# Minibinder mutations against a DJ-1/PfpI domain-containing protein

Target, a DJ-1/PfpI domain-containing protein: MRIALIILAQQGFQDHEYEGTRKGLVDAGFSIVIGSKKKGECTGKFGGRVDATVALKDVKVTDYDRIGFIGGPGAAAYASDHEALKIANDTVRANIPLGAICIAPTILAKARVLENRKATVWDDGQRTQINMLEDMGVIYTGDTVTVDGLIVTGNGPEAAEEFGRAFASLGMS

Starting design, a 68-residue minibinder: MKFKSYEDYLNFFFYRLEALEDITLEEFKKYAKQGKKYKKEMTEDFRKFFEEAQERKLKKLLKKEKKK

Predicted structure:
């Protein structure tokens, strides 16, 4: 059985990004595990509620067949969270497919796994996240979804279903 | 500055609340004030979370002002 870890902010994750990502993974046959800063309830910015069964400190990346970070305003905190950054880095080092959508690609950039790689990210109209990526040596594509090897990025909630399908397909021939 | 959407405002300001260290107290007050027009788009739980994040950042900014 293939297991996907979806990481959500404890509060303020993007509900539609979560649902679209989960749909792509479930449609492809993955079982879903939800992780967050702490075990227990996560609340979305639109009021969705999802229970996290693993805390970031307890994540062993080799327990999962792919790992993804969902965006939303609450996910911004993960870009400066050593546990989240370690997970992203460990996932790439283990050759496990890694996904991030909306502002979450900034987590990957801060984990230093996107240097000289193609990625997309949320455009807030002020280039906040885009500039952060480019300052870290990321090749910003401006696409809805970008795949570079075993890393997939999406630029926001409207990308969620396409992102979920692409994420579920990584590493398959 | 003007934001094209609630989502643009949130991703802009939350990133400065949680991920960046370079916002000044004056900028914080400016962006916090702009958020008042979006209150009706927030659920109660999210509004509380947003207010808590702002309070944490404000405390950090006030502490930095005292060290100057």
């Amino acid at each position: 059985m293939r297991i996907a870890l979806i990481i959500l902010a404890q509060q303020g994750f993007q509900d539609h990004e979560y649902e679209g990502t989960r749909k792509g993974l479930v449609d492809a046959g993955f079982s879903i595990v939800i992780g967050s800063k702490k075990k227990g309830e996560c609340t979305g910015k639109f009021g969705g509620r999802v229970d996290a069964t693993v805390a970031l400190k307890d994540v062993k990346v080799t327990d999962y067949d792919r790992i993804g970070f969902i965006g939303g305003p609450g996910a911004a905190a993960y870009a400066s969270d050593h546990e989240a950054l370690k997970i992203a880095n460990d996932t790439v080092r283990a050759n496990i497919p890694l996904g991030a959508i909306c502002i979450a690609p900034t987590i990957l950039a801060k984990a230093r796994v996107l240097e000289n790689r193609k990625a997309t990210v949320w455009d807030d109209g002020q280039r906040t996240q885009i500039n952060m990526l480019e300052d870290m040596g990321v090749i910003y594509t401006g696409d809805t979804v970008t795949v570079d090897g075993l890393i997939v990025t999406g630029n926001g909630p409207e990308a969620a279903e396409e992102f979920g399908r692409a994420f579920a397909s990584l590493g398959m021939s | 500055m003007k934001f094209k959407s609630y989502e643009d405002y949130l991703n802009f300001f939350f990133y400065r609340l949680e991920a960046l260290e370079d916002i000044t107290l004056e900028e914080f007050k400016k962006y916090a004030k702009q958020g008042k027009k979006y209150k009706k788009e927030m659920t109660e739980d999210f509004r509380k979370f947003f207010e808590e994040a702002q309070e944490r950042k404000l405390k950090k900014l006030l502490k930095k002002e005292k060290k100057k």

All structures and effects on binding described here come from a model's predictions, not from measurement.

## Trial 1: Y15F and D45F

Y15F removes the hydroxyl from binder Tyr15, which rests against target Thr106 and Thr128. D45F replaces binder Asp45, the salt-bridge partner of target Arg49. Predicted affinity falls sharply, and the starting sequence remains the working design. The model cannot place the variant reliably. Phenylalanine cannot form the ion pair with Arg49, a plausible cost, though the lost hydroxyl may also matter.

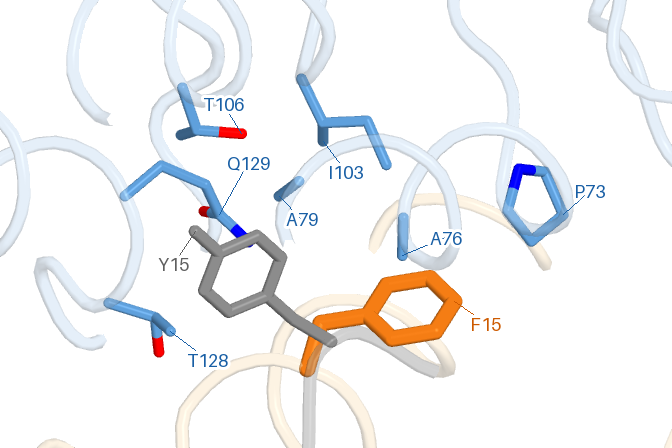
Y15F, overlaid on the earlier pose near target Thr106 and Thr128, with the old side chain gray, the new one orange and target residues blue. Here and below, any dashes link polar atoms that lie close in one sampled model; a bond that most other predictions lack is treated as absent in the text.

## Trial 2: M1R and F12D

Binder Met1 touches target Gln126, while Phe12 in the binder's first helix lies against target Asp124 and Gln126. With arginine and aspartate in their places, the binder is much less likely to bind, by the model, and both mutations are dropped. No dependable pose emerges. Aspartate at 12 would give up the ring and bring a negative charge beside the target's Asp124, which may be repulsive.

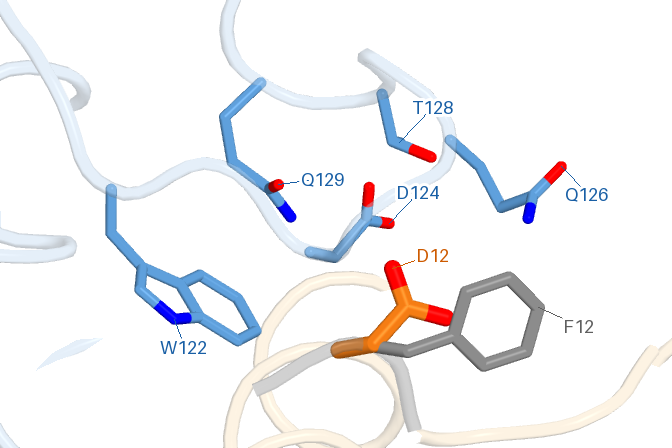
F12D beside target Trp122, Asp124 and Gln126.

## Trial 3: E7N and F49S

Binder Glu7 forms a salt bridge with target Lys45 and leans on target Trp122. Phe49, in the binder's third helix, covers target Gln11 and Gly74. Shortening both to neutral, polar residues is computed to be strongly unfavorable, so the working design stays. The binding mode becomes uncertain, perhaps because the variant loses both a charge pair and a broad nonpolar surface.

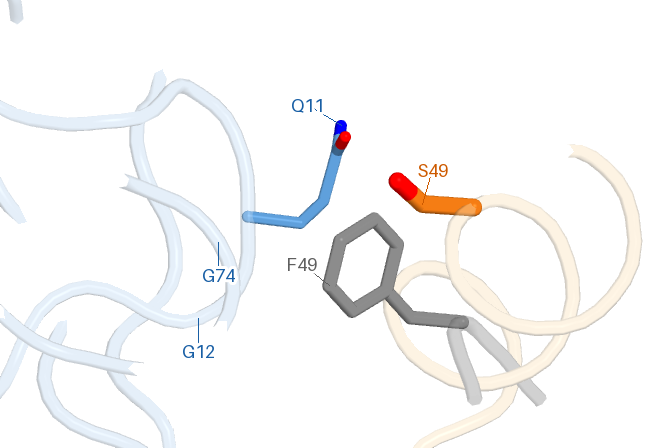
F49S with target Gln11, Gly12 and Gly74.

## Trial 4: E7D and D8Q

E7D keeps the binder's charge near target Lys45 and Trp122 but shortens the side chain by a methylene. D8Q neutralizes binder Asp8, which touches target Asp124. The pair is predicted to be highly damaging and is discarded. No reliable complex is available to explain why. Aspartate may lack glutamate's reach, but the mutation at 8 could equally be responsible.

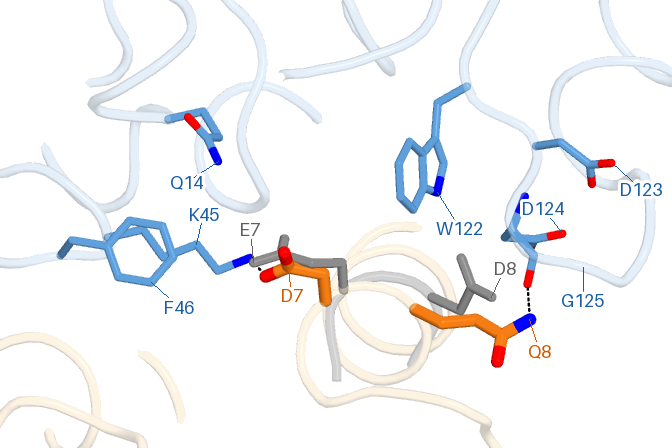
E7D and D8Q near target Lys45, Trp122 and Asp124.

## Trial 5: E7K and F49R

These mutations put positive charges at binder Glu7, the partner of target Lys45, and at binder Phe49, which sits over target Gln11 and Gly74. Predicted affinity falls steeply, and neither is kept. The model finds no convincing arrangement of the chains. Lys7 would probably repel the target's lysine, while arginine is likely a poor substitute for a nonpolar ring.

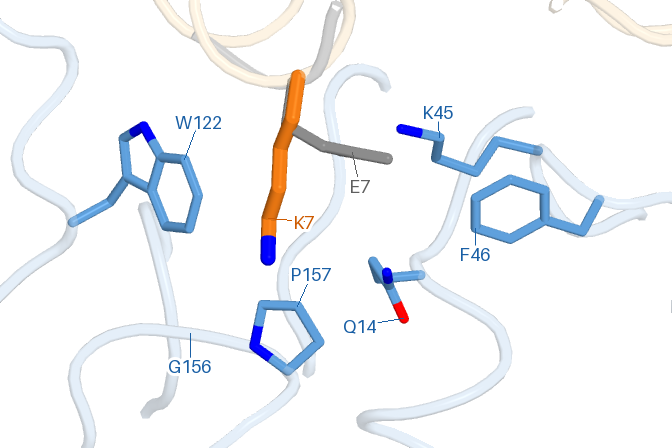
E7K, overlaid on the earlier pose, near target Lys45 and Trp122.

## Trial 6: F46E and K66L

Binder Phe46 nestles against target Gly12, Lys45 and Pro73, whereas binder Lys66 has no consistent contact with the target. Changing them to glutamate and leucine makes binding far less likely, by the model, and the working design is unchanged. The pose is unresolved. F46E is the likelier cause, since glycine and proline generally suit a flat ring better than a carboxylate, even with a lysine nearby.

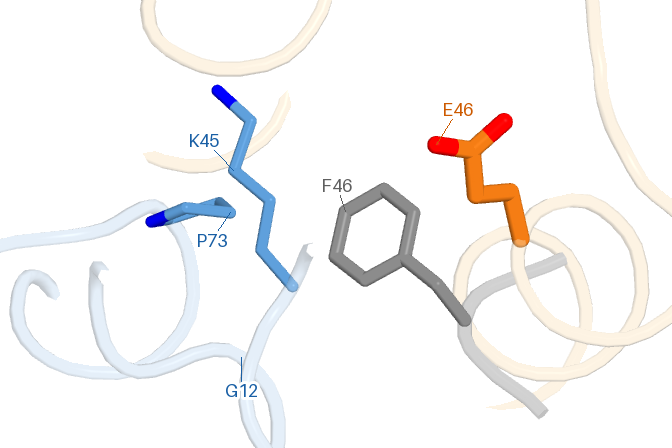
F46E among target Gly12, Lys45 and Pro73.

## Trial 7: E7L and F49Y

E7L puts a hydrophobic side chain where binder Glu7 meets target Lys45 and Trp122. F49Y adds a hydroxyl to the binder ring facing target Gln11 and Gly74. The combination is computed to be very unfavorable and is set aside. It yields no trustworthy pose. Leucine cannot pair with the lysine's charge, and the added hydroxyl may not fit, but the effects cannot be separated.

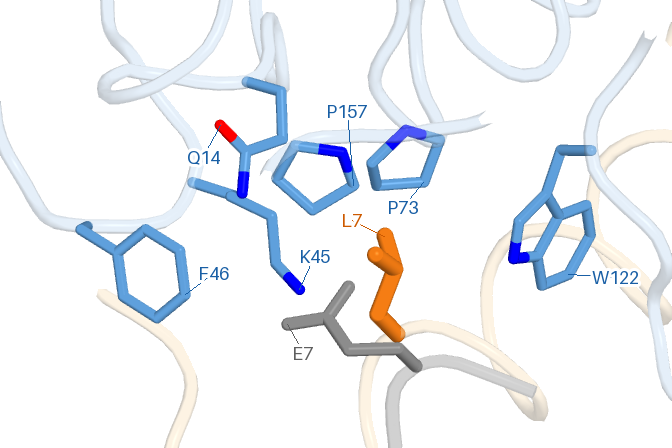
E7L near target Lys45, Pro73 and Trp122.

## Trial 8: D8Q and F49L

D8Q returns at the binder position touching target Asp124, now with a leucine replacing binder Phe49 against target Gln11 and Gly74. The model predicts severe damage, and both are rejected. The variant has no well-defined placement. Leucine remains nonpolar but may cover this patch less well than a flat ring. D8Q has appeared only in pairs, so its own effect is unknown.

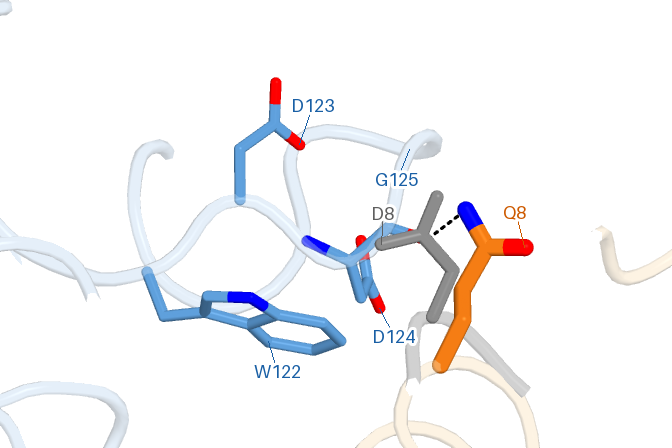
D8Q beside target Trp122, Asp123, Asp124 and Gly125.

## Trial 9: L10V and F12W

L10V shortens binder Leu10, which contacts target Lys45 and Pro73. F12W enlarges the binder ring next to target Asp124 and Gln126. Predicted affinity falls a long way, leaving the working design as it was. With no credible pose, the explanation is tentative: valine may leave a gap and is less comfortable in a helix, while tryptophan may be too bulky.

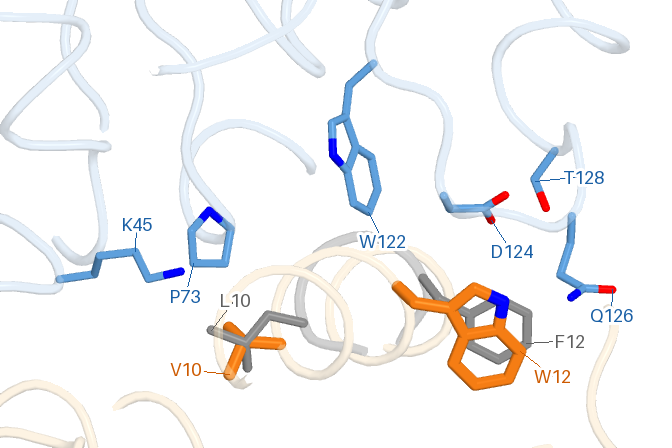
L10V and F12W with target Lys45, Pro73, Asp124 and Gln126.

## Trial 10: F3I and F49I

Isoleucine replaces both binder Phe3, which only grazes target Gln126, and binder Phe49, over target Gln11 and Gly74. This variant is far less likely to bind, by the model, and is not retained. Its position on the target is uncertain. Phe49 has the more substantial contact, suggesting that hydrophobicity alone is insufficient there, although Phe3 could also support the binder's fold.

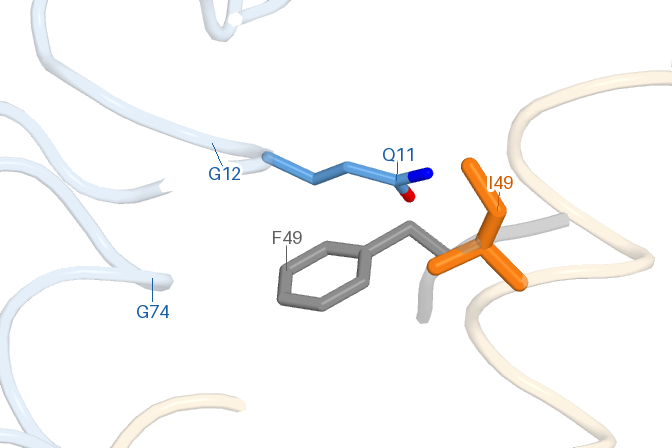
F49I facing target Gln11, Gly12 and Gly74.

## Trial 11: E7M and A19Y

E7M keeps a long side chain but removes the binder's charge beside target Lys45 and Trp122. A19Y enlarges binder Ala19, a loop residue in marginal contact with target Ala76, Ala79 and Ser80. Together they are computed to be strongly unfavorable and go no further. The model settles on no clear pose. Length without charge may be inadequate at 7, or tyrosine may crowd the loop.

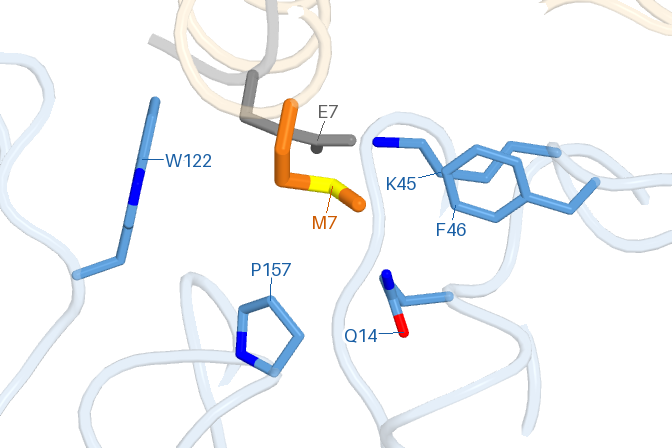
E7M near target Gln14, Lys45 and Trp122.

## Trial 12: N11S and E18L

Binder Asn11 touches target Ile103 and Trp122 and has a backbone hydrogen bond with target Gln129. Binder Glu18 lies against target Ala76 and Ala77, with a backbone hydrogen bond to target Ser80. Serine at 11 and leucine at 18 are predicted to be very damaging, and neither is adopted. No reliable pose results. Serine may leave space unfilled, and branched leucine may fit poorly against the alanines.

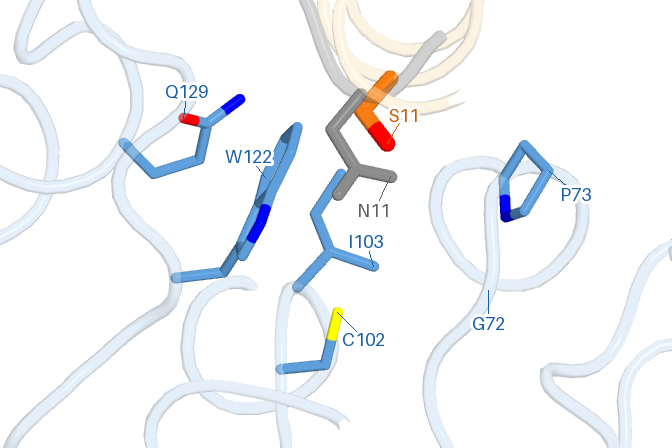
N11S with target Ile103, Trp122 and Gln129.

## Trial 13: N11Y and E18S

The same binder positions change again: Asn11, beside target Ile103 and Trp122, becomes tyrosine, and Glu18, beside target Ala76 and Ala77, becomes serine. Predicted affinity rises, and both mutations enter the working design.

Tyr11 keeps the contacts with Ile103 and Trp122, extends to target Gly72, Pro73 and Cys102, and hydrogen-bonds to the Gly72 backbone. Ser18 preserves the alanine contacts and the backbone hydrogen bond with target Ser80. Binder Tyr6 also now touches target Lys45. The likely explanation is that tyrosine fills a largely nonpolar pocket while offering a hydroxyl to the target's backbone, although E18S may share the credit.

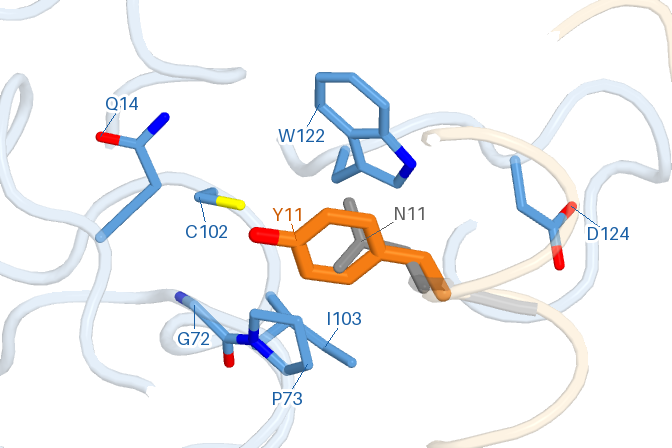
N11Y among target Gly72, Pro73, Cys102, Ile103 and Trp122.

## Trial 14: Y11Q and F14L

Y11Q replaces the binder tyrosine that reaches target Gly72, Pro73, Cys102, Ile103 and Trp122. F14L replaces binder Phe14, another neighbor of target Pro73. Binding becomes much less likely, by the model, so the working design keeps both rings. The variant cannot be positioned with confidence. Aromatic faces often stack well on proline, and removing both probably weakens the packing around Pro73.

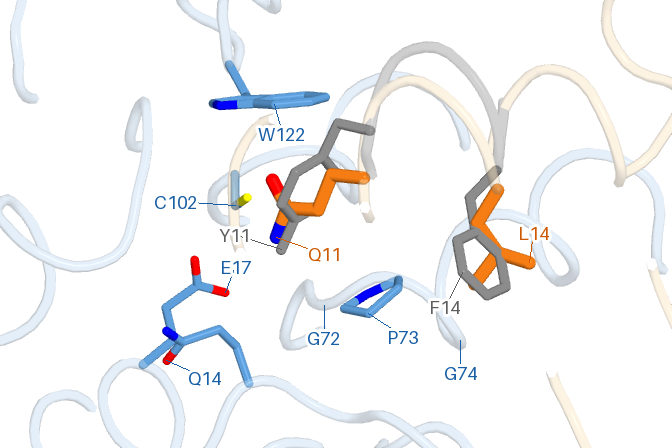
Y11Q and F14L around target Gly72, Pro73, Cys102 and Trp122.

## Trial 15: Y6E and A19N

Y6E puts an acid at binder Tyr6, which rests against target Lys45. A19N changes binder Ala19, which has no persistent target contact in the working design. The pair is predicted to be advantageous, and both are carried forward.

Glu6 forms a salt bridge with Lys45, while binder Glu7 loses its own, so the ion pair moves along the helix. Asn19 makes no lasting contact, but neighboring Ser18 gains a hydrogen bond to the backbone of target Ala77. Better charge pairing or a subtle adjustment of the binder loop could account for the gain.

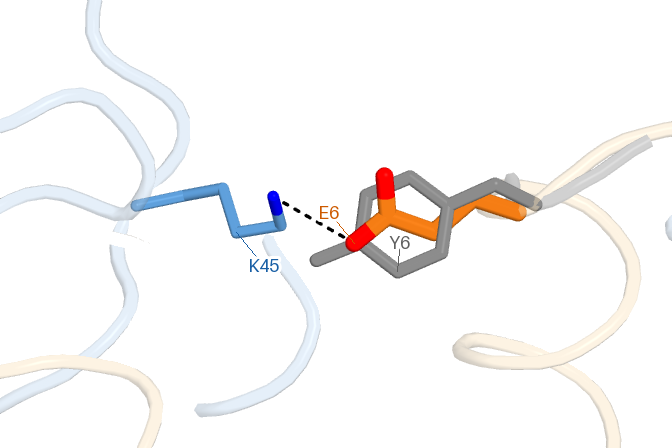
Y6E beside target Lys45.

## Trial 16: Y11A and E51I

Y11A cuts binder Tyr11 back to a methyl group, removing the side chain that spans from target Gly72 to Trp122. E51I alters binder Glu51, which makes no regular contact with the target. Predicted affinity falls drastically, and the working design stands. The model offers no dependable complex. An emptied pocket and the lost hydrogen bond to Gly72 are the most plausible causes, though Y11A is not tested alone.

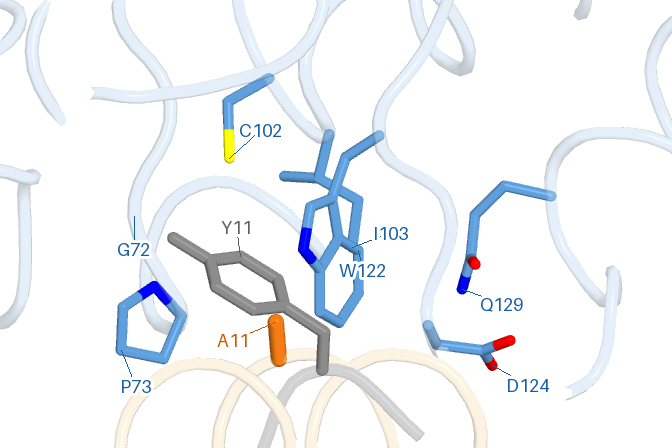
Y11A with target Gly72, Pro73, Cys102, Ile103 and Trp122.

## Trial 17: E7S and F12Y

E7S shortens binder Glu7, which now contacts target Trp122 without a salt bridge. F12Y adds a hydroxyl to binder Phe12, beside target Asp124 and Gln126. The result is computed to be strongly unfavorable, and neither mutation is kept.

Ser7 and Tyr12 retain those same partners, but contacts shift elsewhere. Binder Tyr15 trades target Gln129 for Ile103, and binder Leu20 loses target Ala79. Binder Ser18 loses its hydrogen bond to the target's Ala77 backbone, while binder Asn19 gains one to that of Ala76. These modest changes do not readily explain so large a drop.

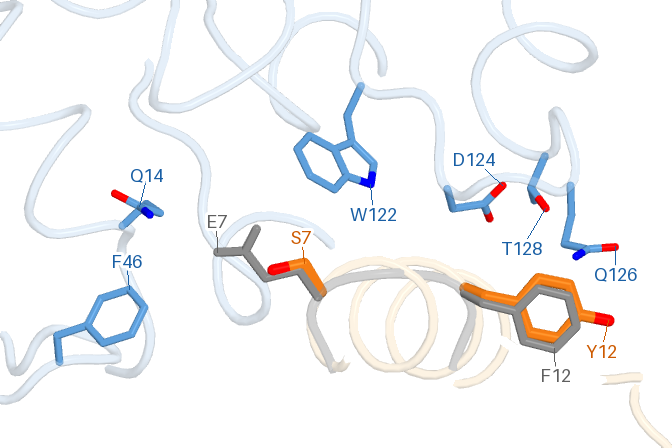
E7S and F12Y near target Trp122, Asp124 and Gln126.

## The final design: Y6E, N11Y, E18S and A19N

The best design overall comes from trial 15. It has a confidently modelled interface and is far more likely to bind than the starting design, by the model.

Final sequence: MKFKSEEDYLYFFFYRLSNLEDITLEEFKKYAKQGKKYKKEMTEDFRKFFEEAQERKLKKLLKKEKKK

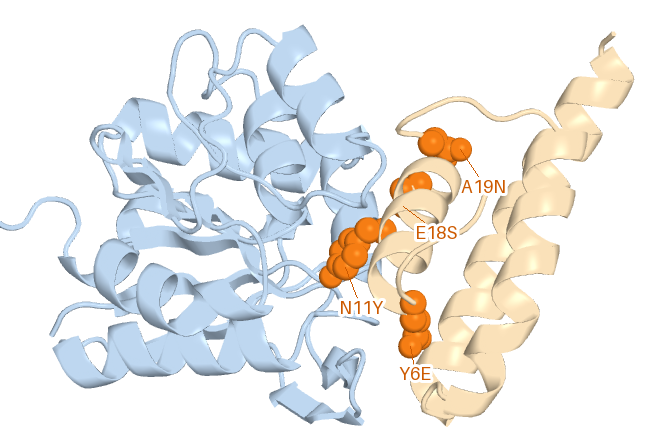
The whole final complex, with the target pale blue, the binder pale orange and the Y6E, N11Y, E18S and A19N side chains as orange spheres.

## What the target wants from a binder

The predictions favor an aromatic core contributed by the binder's first and third helices. Tyrosine at 11 fills the target pocket lined by Gly72, Pro73, Cys102, Ile103 and Trp122 and hydrogen-bonds to its backbone. Binder Leu10, Phe14 and Phe46 surround target Pro73, and binder Phe49 covers target Gln11, Gly12 and Gly74. Further along, binder Phe12 meets target Asp124 and Gln126, and binder Tyr15 meets target Thr128, Gln129 and Met132.

Around this core, the model favors acids opposite the target's basic residues: binder Glu6 for Lys45 and binder Asp45 for Arg49. Small, polar Ser18 suits the target's Ala76, Ala77 and Ser80, with binder Leu20 alongside.

The predictions argue against small or nonaromatic replacements for Tyr11, and against a charge at binder position 46. They also favor keeping Glu7, Phe12 and Phe49, since every variant altering them fares much worse, even with conservative substitutions. Because all mutations were made in pairs, these preferences for individual positions remain inferences.